# Substitutions in a nanobody against a CheW-like protein

The starting design is a nanobody modelled with its CDR2 loop against a CheW-like domain-containing protein from unclassified Acidobacteriota. All structures and outcomes here come from computation, not measurement.

Target sequence: MKPLDSILLLKSGQSLFGIELRYIREISSDFSIFPLPAKLANISHLALLRGIPFAVVSSEYFLQIEHKVREKLVVLIGQMGIFVDEAVQSISPEQLSIQENGAESGNSFVKQVVQYRNRIIPILDIQAILNDQPDFEFISI

Starting nanobody: QVQLVESGGGLVQPGRSLRLSCAASGYTVSTRDNAWYRQAPGKQRELVASILPGGIIFYADSVKGRFTISRDNGKNTVYLQMNSLKPEDTAVYYCNVGQFDYWGQGTQVTVSS

The two are predicted to dock like this:
């Protein structure tokens, strides 16, 4: 079992999920959104933050949650981002109850399922999501 | 405007089965965190099983292998199939969505000789 890093607890609609802090560059509300020129299942938008384009990963594709609001962009490694409604708090691993049966998730983009304050929180596998993406270098907009 | 209506509780002998149903309205069950909790007299409410979007399922250790959570998207209903019932499963069972947001009224399950 791989040691879990501290996670950032995130909220999209009524769904909670986590991302390990080592993959997070920043969180911003100051970005521009552009539709993709072609349909992709795993990328929902392009976002510009200070002139730099980021591929916004689709929470519907990776987590199968419904998300219509784009309040904040969580900026990740690999020039990726994900929209959330709220960054709730960071949580250290000792505050989590790690479930032995986390492999029952059935979702290859979920690293682990943890329990926090009587809630079940899937932790995203950011490396798996990166490996599912096209190679993004600089994108001319 | 979320409404959750539980049914299927009752009195059964140990070793028997029951199936609980939670009919949901005001949201789509496949897109939200759904869970069953239970509360025995004098005890705190505990998580029994949950089913999250994307087919992520959790069971408490005390029910693993005996209980199965599932959903039927066409009926917008969440189920808890409870097999091999034991007296310690006696409790009021509550359907929940959104982890804080909405609870059903509860349905009594009593496992007794």

Numbering runs sequentially along each chain, not by an antibody scheme, and every substitution is in the nanobody.

From CDR2, Leu52, Ile56 and Phe58 cover a hydrophobic strand patch formed by target Ile120 and Pro122, while Pro53 meets target Ile65. Framework Leu47 also rests on Ile120, and Tyr37 hydrogen-bonds to the target's Asn118 backbone. In CDR3, Gln99 and Phe100 lie against target Arg119. This is the initial working design.

## Pro53→Arg + Ile57→Asn

How is this CDR2 variant predicted to fare against the working design? It fares worse. Pro53 rested on target Ile65, Ile57 grazed target Glu104, and the variant has no reliable placement. A flexible, charged arginine may be a poor replacement for proline beside a hydrophobic residue.

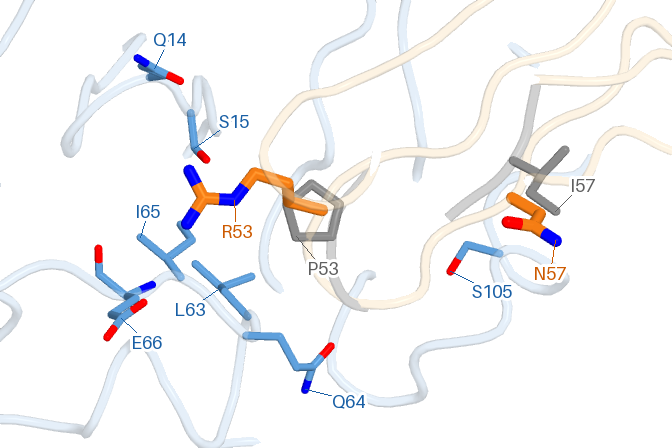
Pro53→Arg + Ile57→Asn near target Gln64, Ile65 and Ser105, with old side chains gray, new ones orange and target residues blue. Dashes in these pictures mark polar contacts in a single prediction; a bond that most other predictions lack is treated as absent in the text.

## Ile56→Gly + Gly98→Leu

Is this design predicted to outperform the working design? No, it underperforms, and its position is uncertain. Glycine removes the CDR2 side chain covering target Pro122, a plausible cost. Leucine adds bulk in CDR3, where Gly98 had no consistent contact.

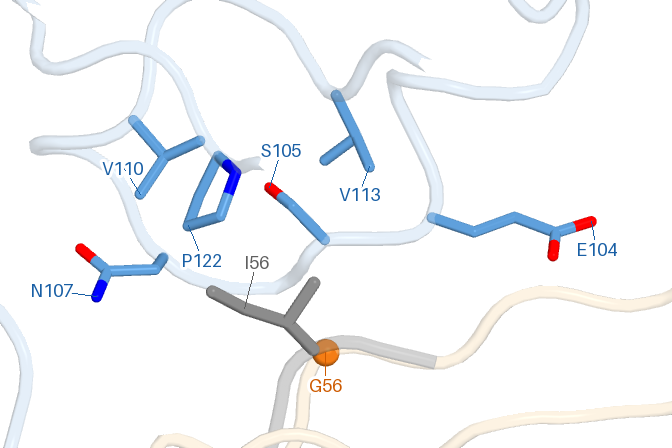
Ile56→Gly, overlaid on the earlier pose, near target Val113 and Pro122.

## Ser50→Phe + Leu52→Ile

Would these CDR2 substitutions give a stronger or weaker predicted binder? Weaker, with no dependable pose. Ser50 skimmed target Ile120, while Leu52 covered both Ile120 and Pro122. The replacements are hydrophobic, but a large ring and branching closer to the backbone may fit the patch badly.

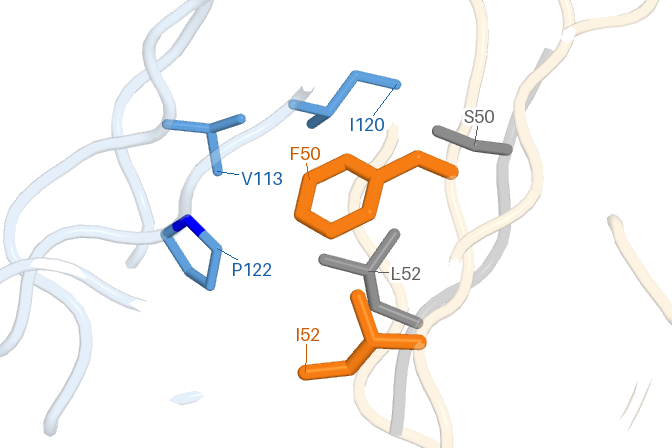
Ser50→Phe + Leu52→Ile beside target Val113, Ile120 and Pro122.

## Gly54→Tyr + Phe100→Tyr

How does this pair compare in the prediction? It does worse and cannot be placed confidently. CDR2's Gly54 brushed target Leu63 and Gln64, where a ring may lack room. CDR3's Phe100, previously against target Arg119, gains only a hydroxyl, though it could also contribute.

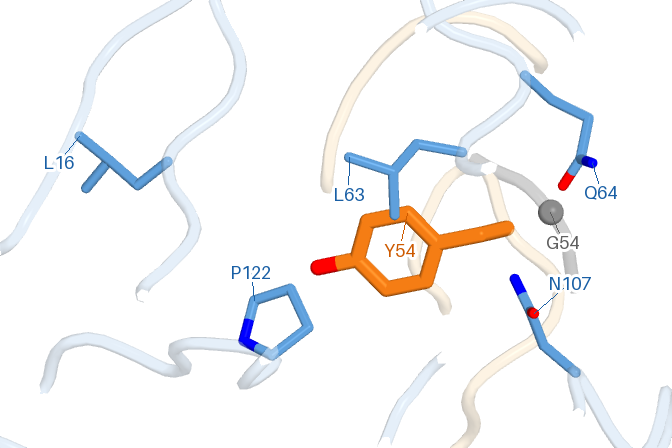
Gly54→Tyr near target Leu63 and Gln64.

## Ile56→Lys + Gly98→Ile

Does this design beat the working design in modelled binding? No, it falls behind, without a trustworthy pose. Lysine puts a charge where Ile56 covered target Pro122, and isoleucine fills the previously idle CDR3 position. Like glycine, lysine may be a poor substitute for compact hydrophobic cover at 56.

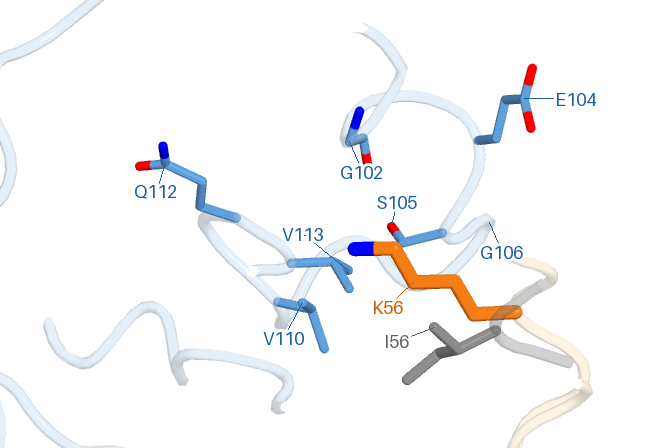
Ile56→Lys, overlaid on the earlier pose, near target Glu104, Val110 and Val113.

## Ser30→Gly + Phe58→Ile

Is binding expected to strengthen or weaken here? It weakens, and no clear pose emerges. Ser30 in CDR1 had no regular contact, whereas CDR2's Phe58 lay against target Gln99 and Ile120. Reshaping that contact may matter, but so might a looser CDR1.

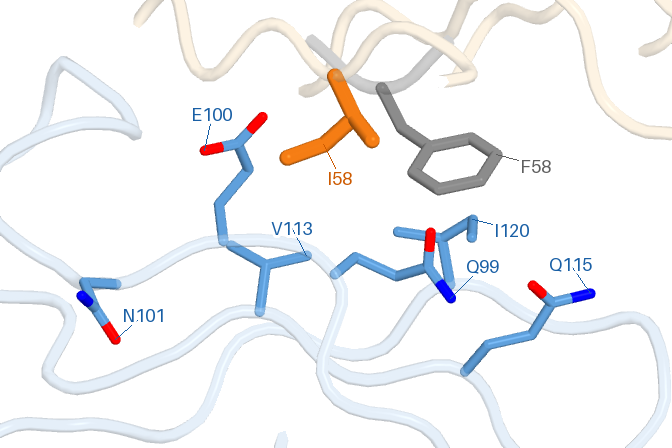
Phe58→Ile among target Gln99, Gln115 and Ile120.

## Asp33→Leu + Phe100→Tyr

How is this variant expected to fare? Worse, with its placement unresolved. CDR1's Asp33 had no stable contact, and CDR3's Phe100 leaned on target Arg119. Both designs containing Tyr100 lose ground, but neither tests it alone.

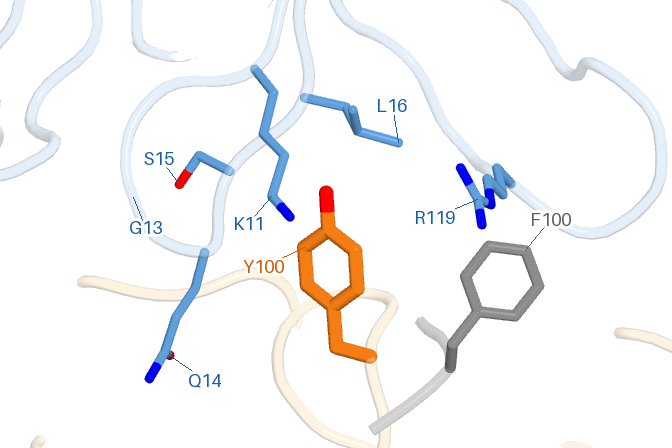
Phe100→Tyr near target Gln14, Ser15 and Arg119.

## Arg32→Tyr + Gly98→Val

Is this design predicted to outperform the working design? Yes, by a wide margin, and it becomes the working design. In CDR1, Tyr32 settles against target Gln14, which arginine only grazed. In CDR3, Val98 reaches target Arg119, where glycine offered nothing.

Phe100's contact with Arg119 and Tyr37's bond to target Asn118 disappear. The new packing may outweigh these losses, since valine suits the hydrocarbon part of an arginine side chain, but neither substitution can claim the gain alone.

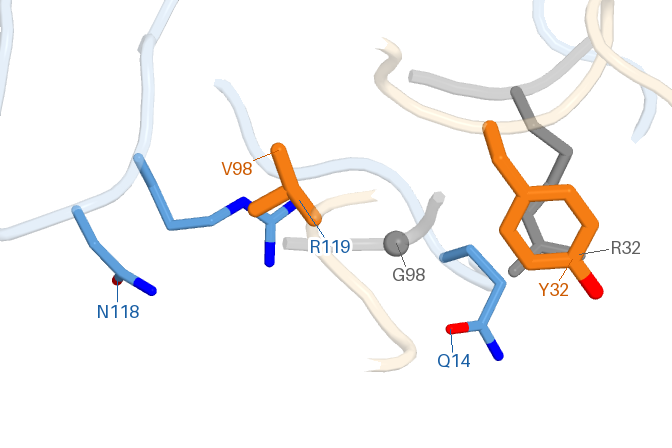
Arg32→Tyr + Gly98→Val with target Gln14, Asn118 and Arg119.

## Gly54→Asp + Phe58→Leu

Would this CDR2 pair make a stronger or weaker predicted binder? Much weaker, with no reliable placement. Aspartate adds charge and restricts the backbone where glycine skirted target Leu63 and Gln64. Leucine replaces the ring against target Gln99 and Ile120. Either could unsettle the loop.

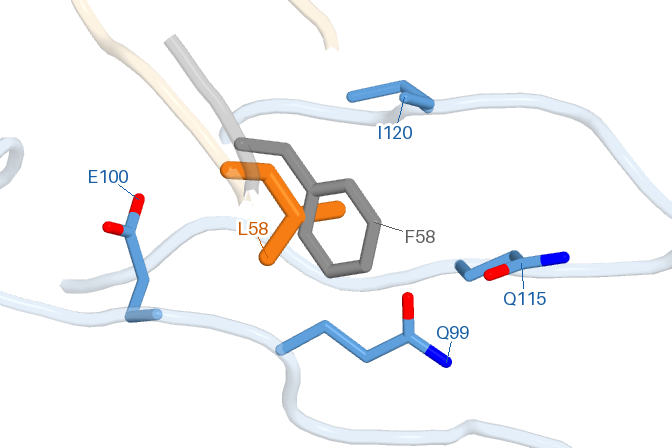
Phe58→Leu near target Gln99, Glu100 and Ile120.

## Phe58→Gly + Tyr59→Ala

How does this CDR2 variant fare in the model? It fares better and is carried forward. Gly58 keeps only faint contact with target Gln99 and Ile120, but Ala59's backbone hydrogen-bonds to that glutamine, which tyrosine merely brushed.

The nanobody shifts: its Tyr37 and Arg45 hydrogen-bond to target Asn118, and Leu47 meets target Gln115. Its Tyr32 loses contact with target Gln14, and its own Gln99 loses a bond to that residue's backbone. Removing the rings may let the framework settle closer.

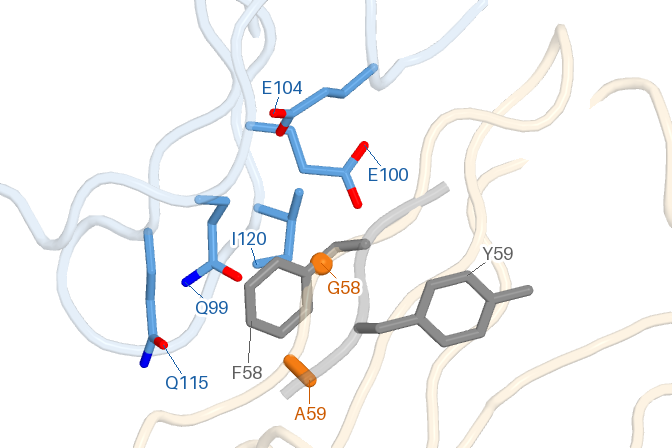
Phe58→Gly + Tyr59→Ala near target Gln99, Gln115 and Ile120.

## Tyr32→Gly + Asp33→Phe

Does this CDR1 pair improve on the working design's predicted binding? No, it does far worse and has no dependable pose. Tyr32 only skimmed target Glu66, but Asp33 now formed a salt bridge with target Arg119. Phenylalanine cannot pair with that charge, and glycine may also loosen the loop.

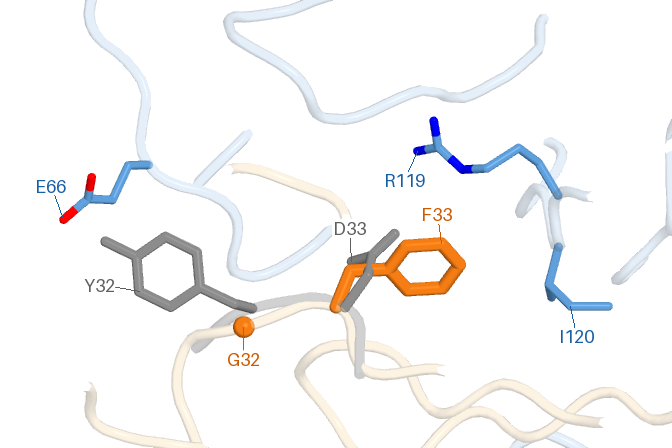
Asp33→Phe + Tyr32→Gly, overlaid on the earlier pose, near target Glu66, Arg119 and Ile120.

## Pro53→Leu + Val98→Ile

Is the expected result stronger or weaker? Far weaker, with an uncertain position. CDR2's Pro53 sat against target Gln64, and CDR3's Val98 against target Arg119. Both replacements are hydrophobic, so extra bulk or the loss of proline's rigidity may be responsible.

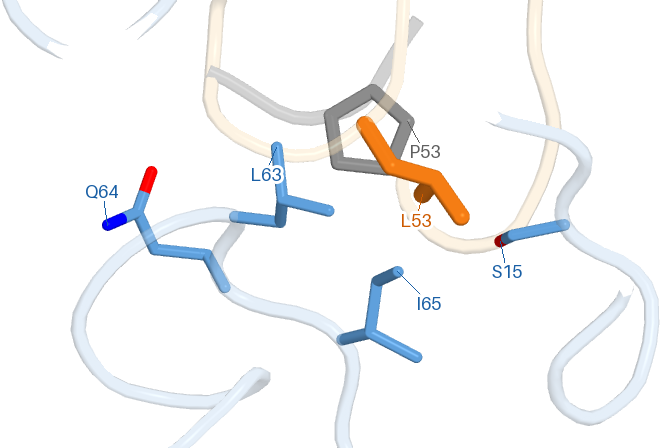
Pro53→Leu beside target Leu63, Gln64 and Ile65.

## Leu52→Asn + Gly58→Leu

How does this CDR2 variant compare in the prediction? About equally, so the working design stays. Asn52 retains target Ile120 but gives up Pro122, while Leu58 spreads across target Gln99, Glu100, Val113 and Ile120.

The pose moves, bringing Tyr32 onto target Gln14 and Asp33 against target Arg119, with a bond to the Ile120 backbone. The framework's Asn118 bonds and Gln115 contact are lost, so gains and losses appear to cancel.

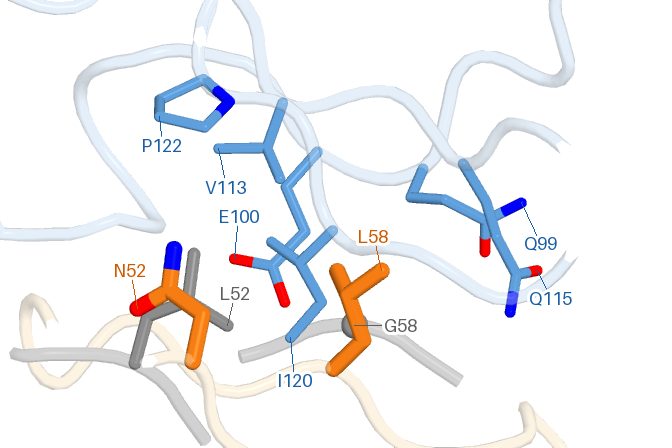
Gly58→Leu + Leu52→Asn near target Gln99, Val113, Ile120 and Pro122.

## Ile57→Leu + Gly58→Phe

Is this CDR2 design predicted to outperform the working design? No, it underperforms. Position 57 stays peripheral, while Phe58 presses on target Gln99, Val113 and Ile120. The pose shifts, restoring contacts with target Gln14 but again sacrificing the framework's Asn118 bonds and Gln115 contact. Bulk at 58 seems to compete with that framework arrangement.

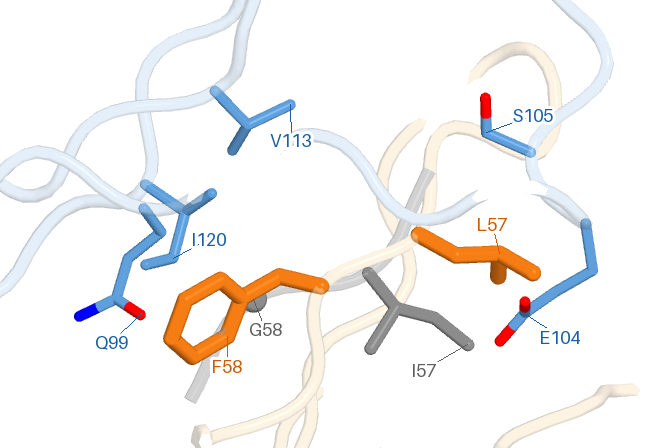
Gly58→Phe + Ile57→Leu near target Gln99, Glu104, Val113 and Ile120.

## Ser50→Gln + Gln99→Asn

Would predicted binding be stronger or weaker? Neither; it is comparable, and the pair is not kept. In CDR2, the longer Gln50 keeps serine's contact with target Ile120 and adds a bond to its backbone. In CDR3, Asn99 trades a bond to target Ser15 for one to the Gln14 backbone and reaches Leu16.

Tyr32 and Phe100 also meet target Gln14. However, Asp33's salt bridge and the contacts of Pro53 and Gly54 with target Gln64 vanish, apparently offsetting the gains.

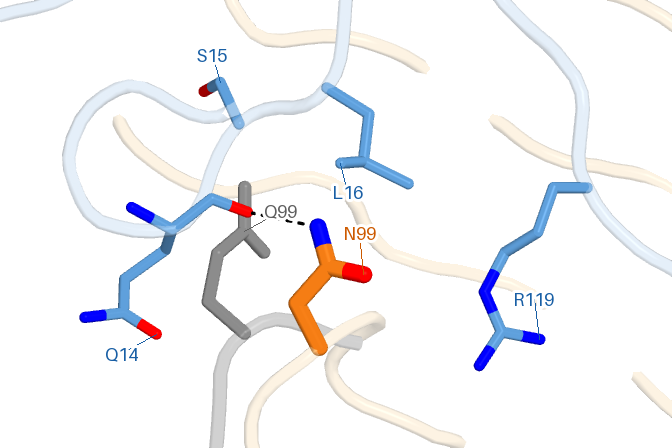
Gln99→Asn, with the old binder overlaid on the new pose, near target Gln14, Ser15 and Leu16.

## Gly54→Asn + Gly55→Asp

How is this CDR2 variant expected to fare? Worse. Asn54 rests on target Gln64 and hydrogen-bonds to it, replacing glycine's backbone bond, while position 55 still only grazes target Ser105. Asp33's salt bridge to target Arg119 is lost. The loop may need backbone angles that glycine adopts most easily.

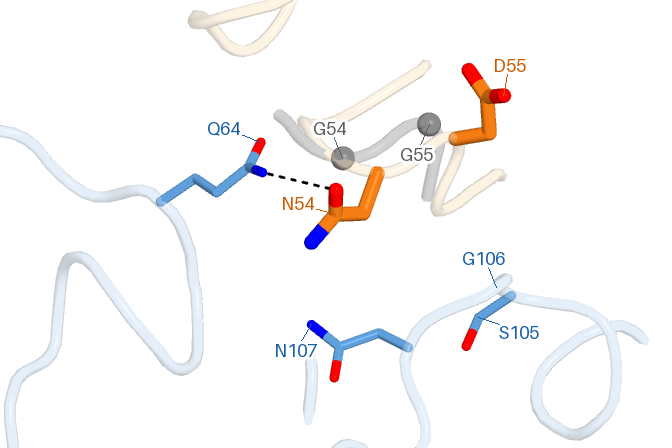
Gly54→Asn + Gly55→Asp near target Gln64 and Ser105.

## Thr31→Ser + Asn96→Ser

Does this design surpass the working design in modelled binding? Yes, it does better and becomes the working design. Neither position 31 in CDR1 nor 96 in CDR3 holds a consistent target contact, before or after. Contacts do not explain the gain, although smaller side chains might help the loops settle.

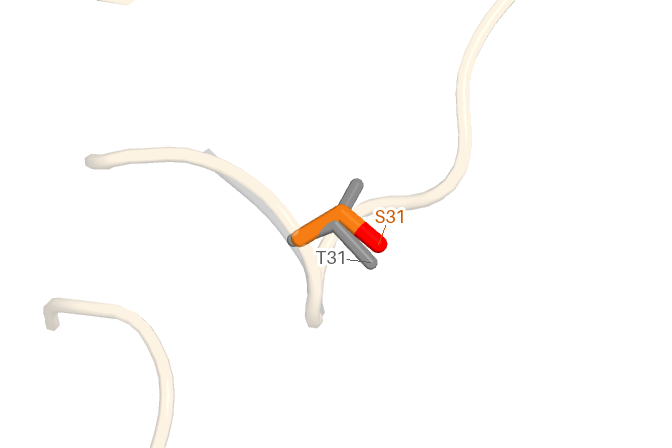
Thr31→Ser, with no target residue close enough to draw.

## Tyr32→Leu + Pro53→Asp

Would this pair give a stronger or weaker predicted binder? Much weaker, without a reliable pose. CDR1's Tyr32 had no lasting contact, whereas CDR2's Pro53 nestled against target Gln64 and Ile65. Aspartate brings charge to a partly hydrophobic spot and removes the ring's restraint, although Leu32 may share responsibility.

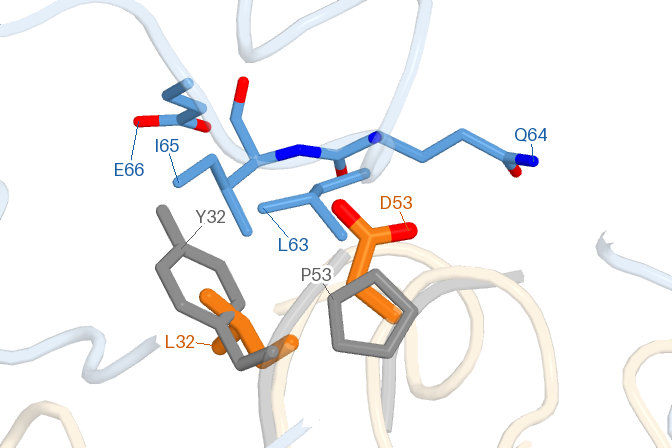
Pro53→Asp + Tyr32→Leu, overlaid on the earlier pose, near target Gln64, Ile65 and Glu66.

## The best design overall

The best design carries Thr31→Ser + Arg32→Tyr + Phe58→Gly + Tyr59→Ala + Asn96→Ser + Gly98→Val. Its predicted binding is far better than the start's, though confidence in the interface is only moderate.

Final nanobody: QVQLVESGGGLVQPGRSLRLSCAASGYTVSSYDNAWYRQAPGKQRELVASILPGGIIGAADSVKGRFTISRDNGKNTVYLQMNSLKPEDTAVYYCSVVQFDYWGQGTQVTVSS

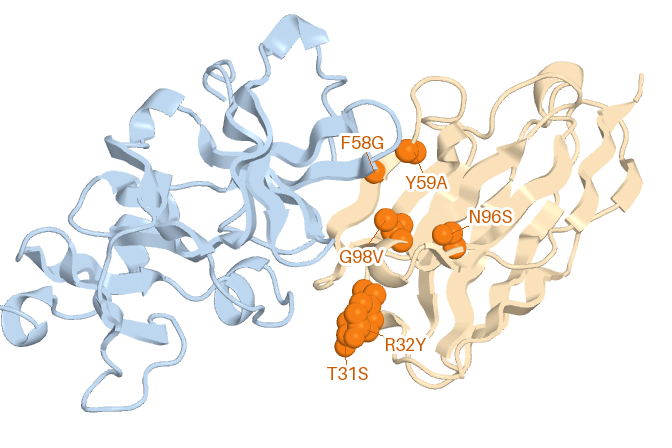
The final complex, with the target pale blue, the nanobody pale orange and side chains that differ from the start as orange spheres.

## What this target wants from a binder

The predictions favor hydrophobic cover over target Val113, Ile120 and Pro122, supplied by nanobody Leu47, Leu52 and Ile56, with a small Ser50 alongside. Target Arg119 is well served by an acidic side chain at nanobody position 33 and a compact valine at 98. Rigid Pro53 fits against target Gln64 and Ile65, and the nanobody's polar Gln99 suits target Gln14 and Ser15.

Small residues at 58 and 59 are favored. They accompany a pose in which nanobody Tyr37, Arg45 and Leu47 hydrogen-bond to target Asn118, while Ala59, Asp61 and Lys64 bond to the target loop from Ser97 to Gln99. Tyr32 and the serines at 31 and 96 are worth keeping, though the final contacts do not explain their value.

The predictions argue against replacing the nanobody's Pro53, Gly54, Ile56 or Asp33, since every design that did so fared worse, and against restoring a ring at 58. Every substitution came with a partner, so these preferences for individual positions remain inferences.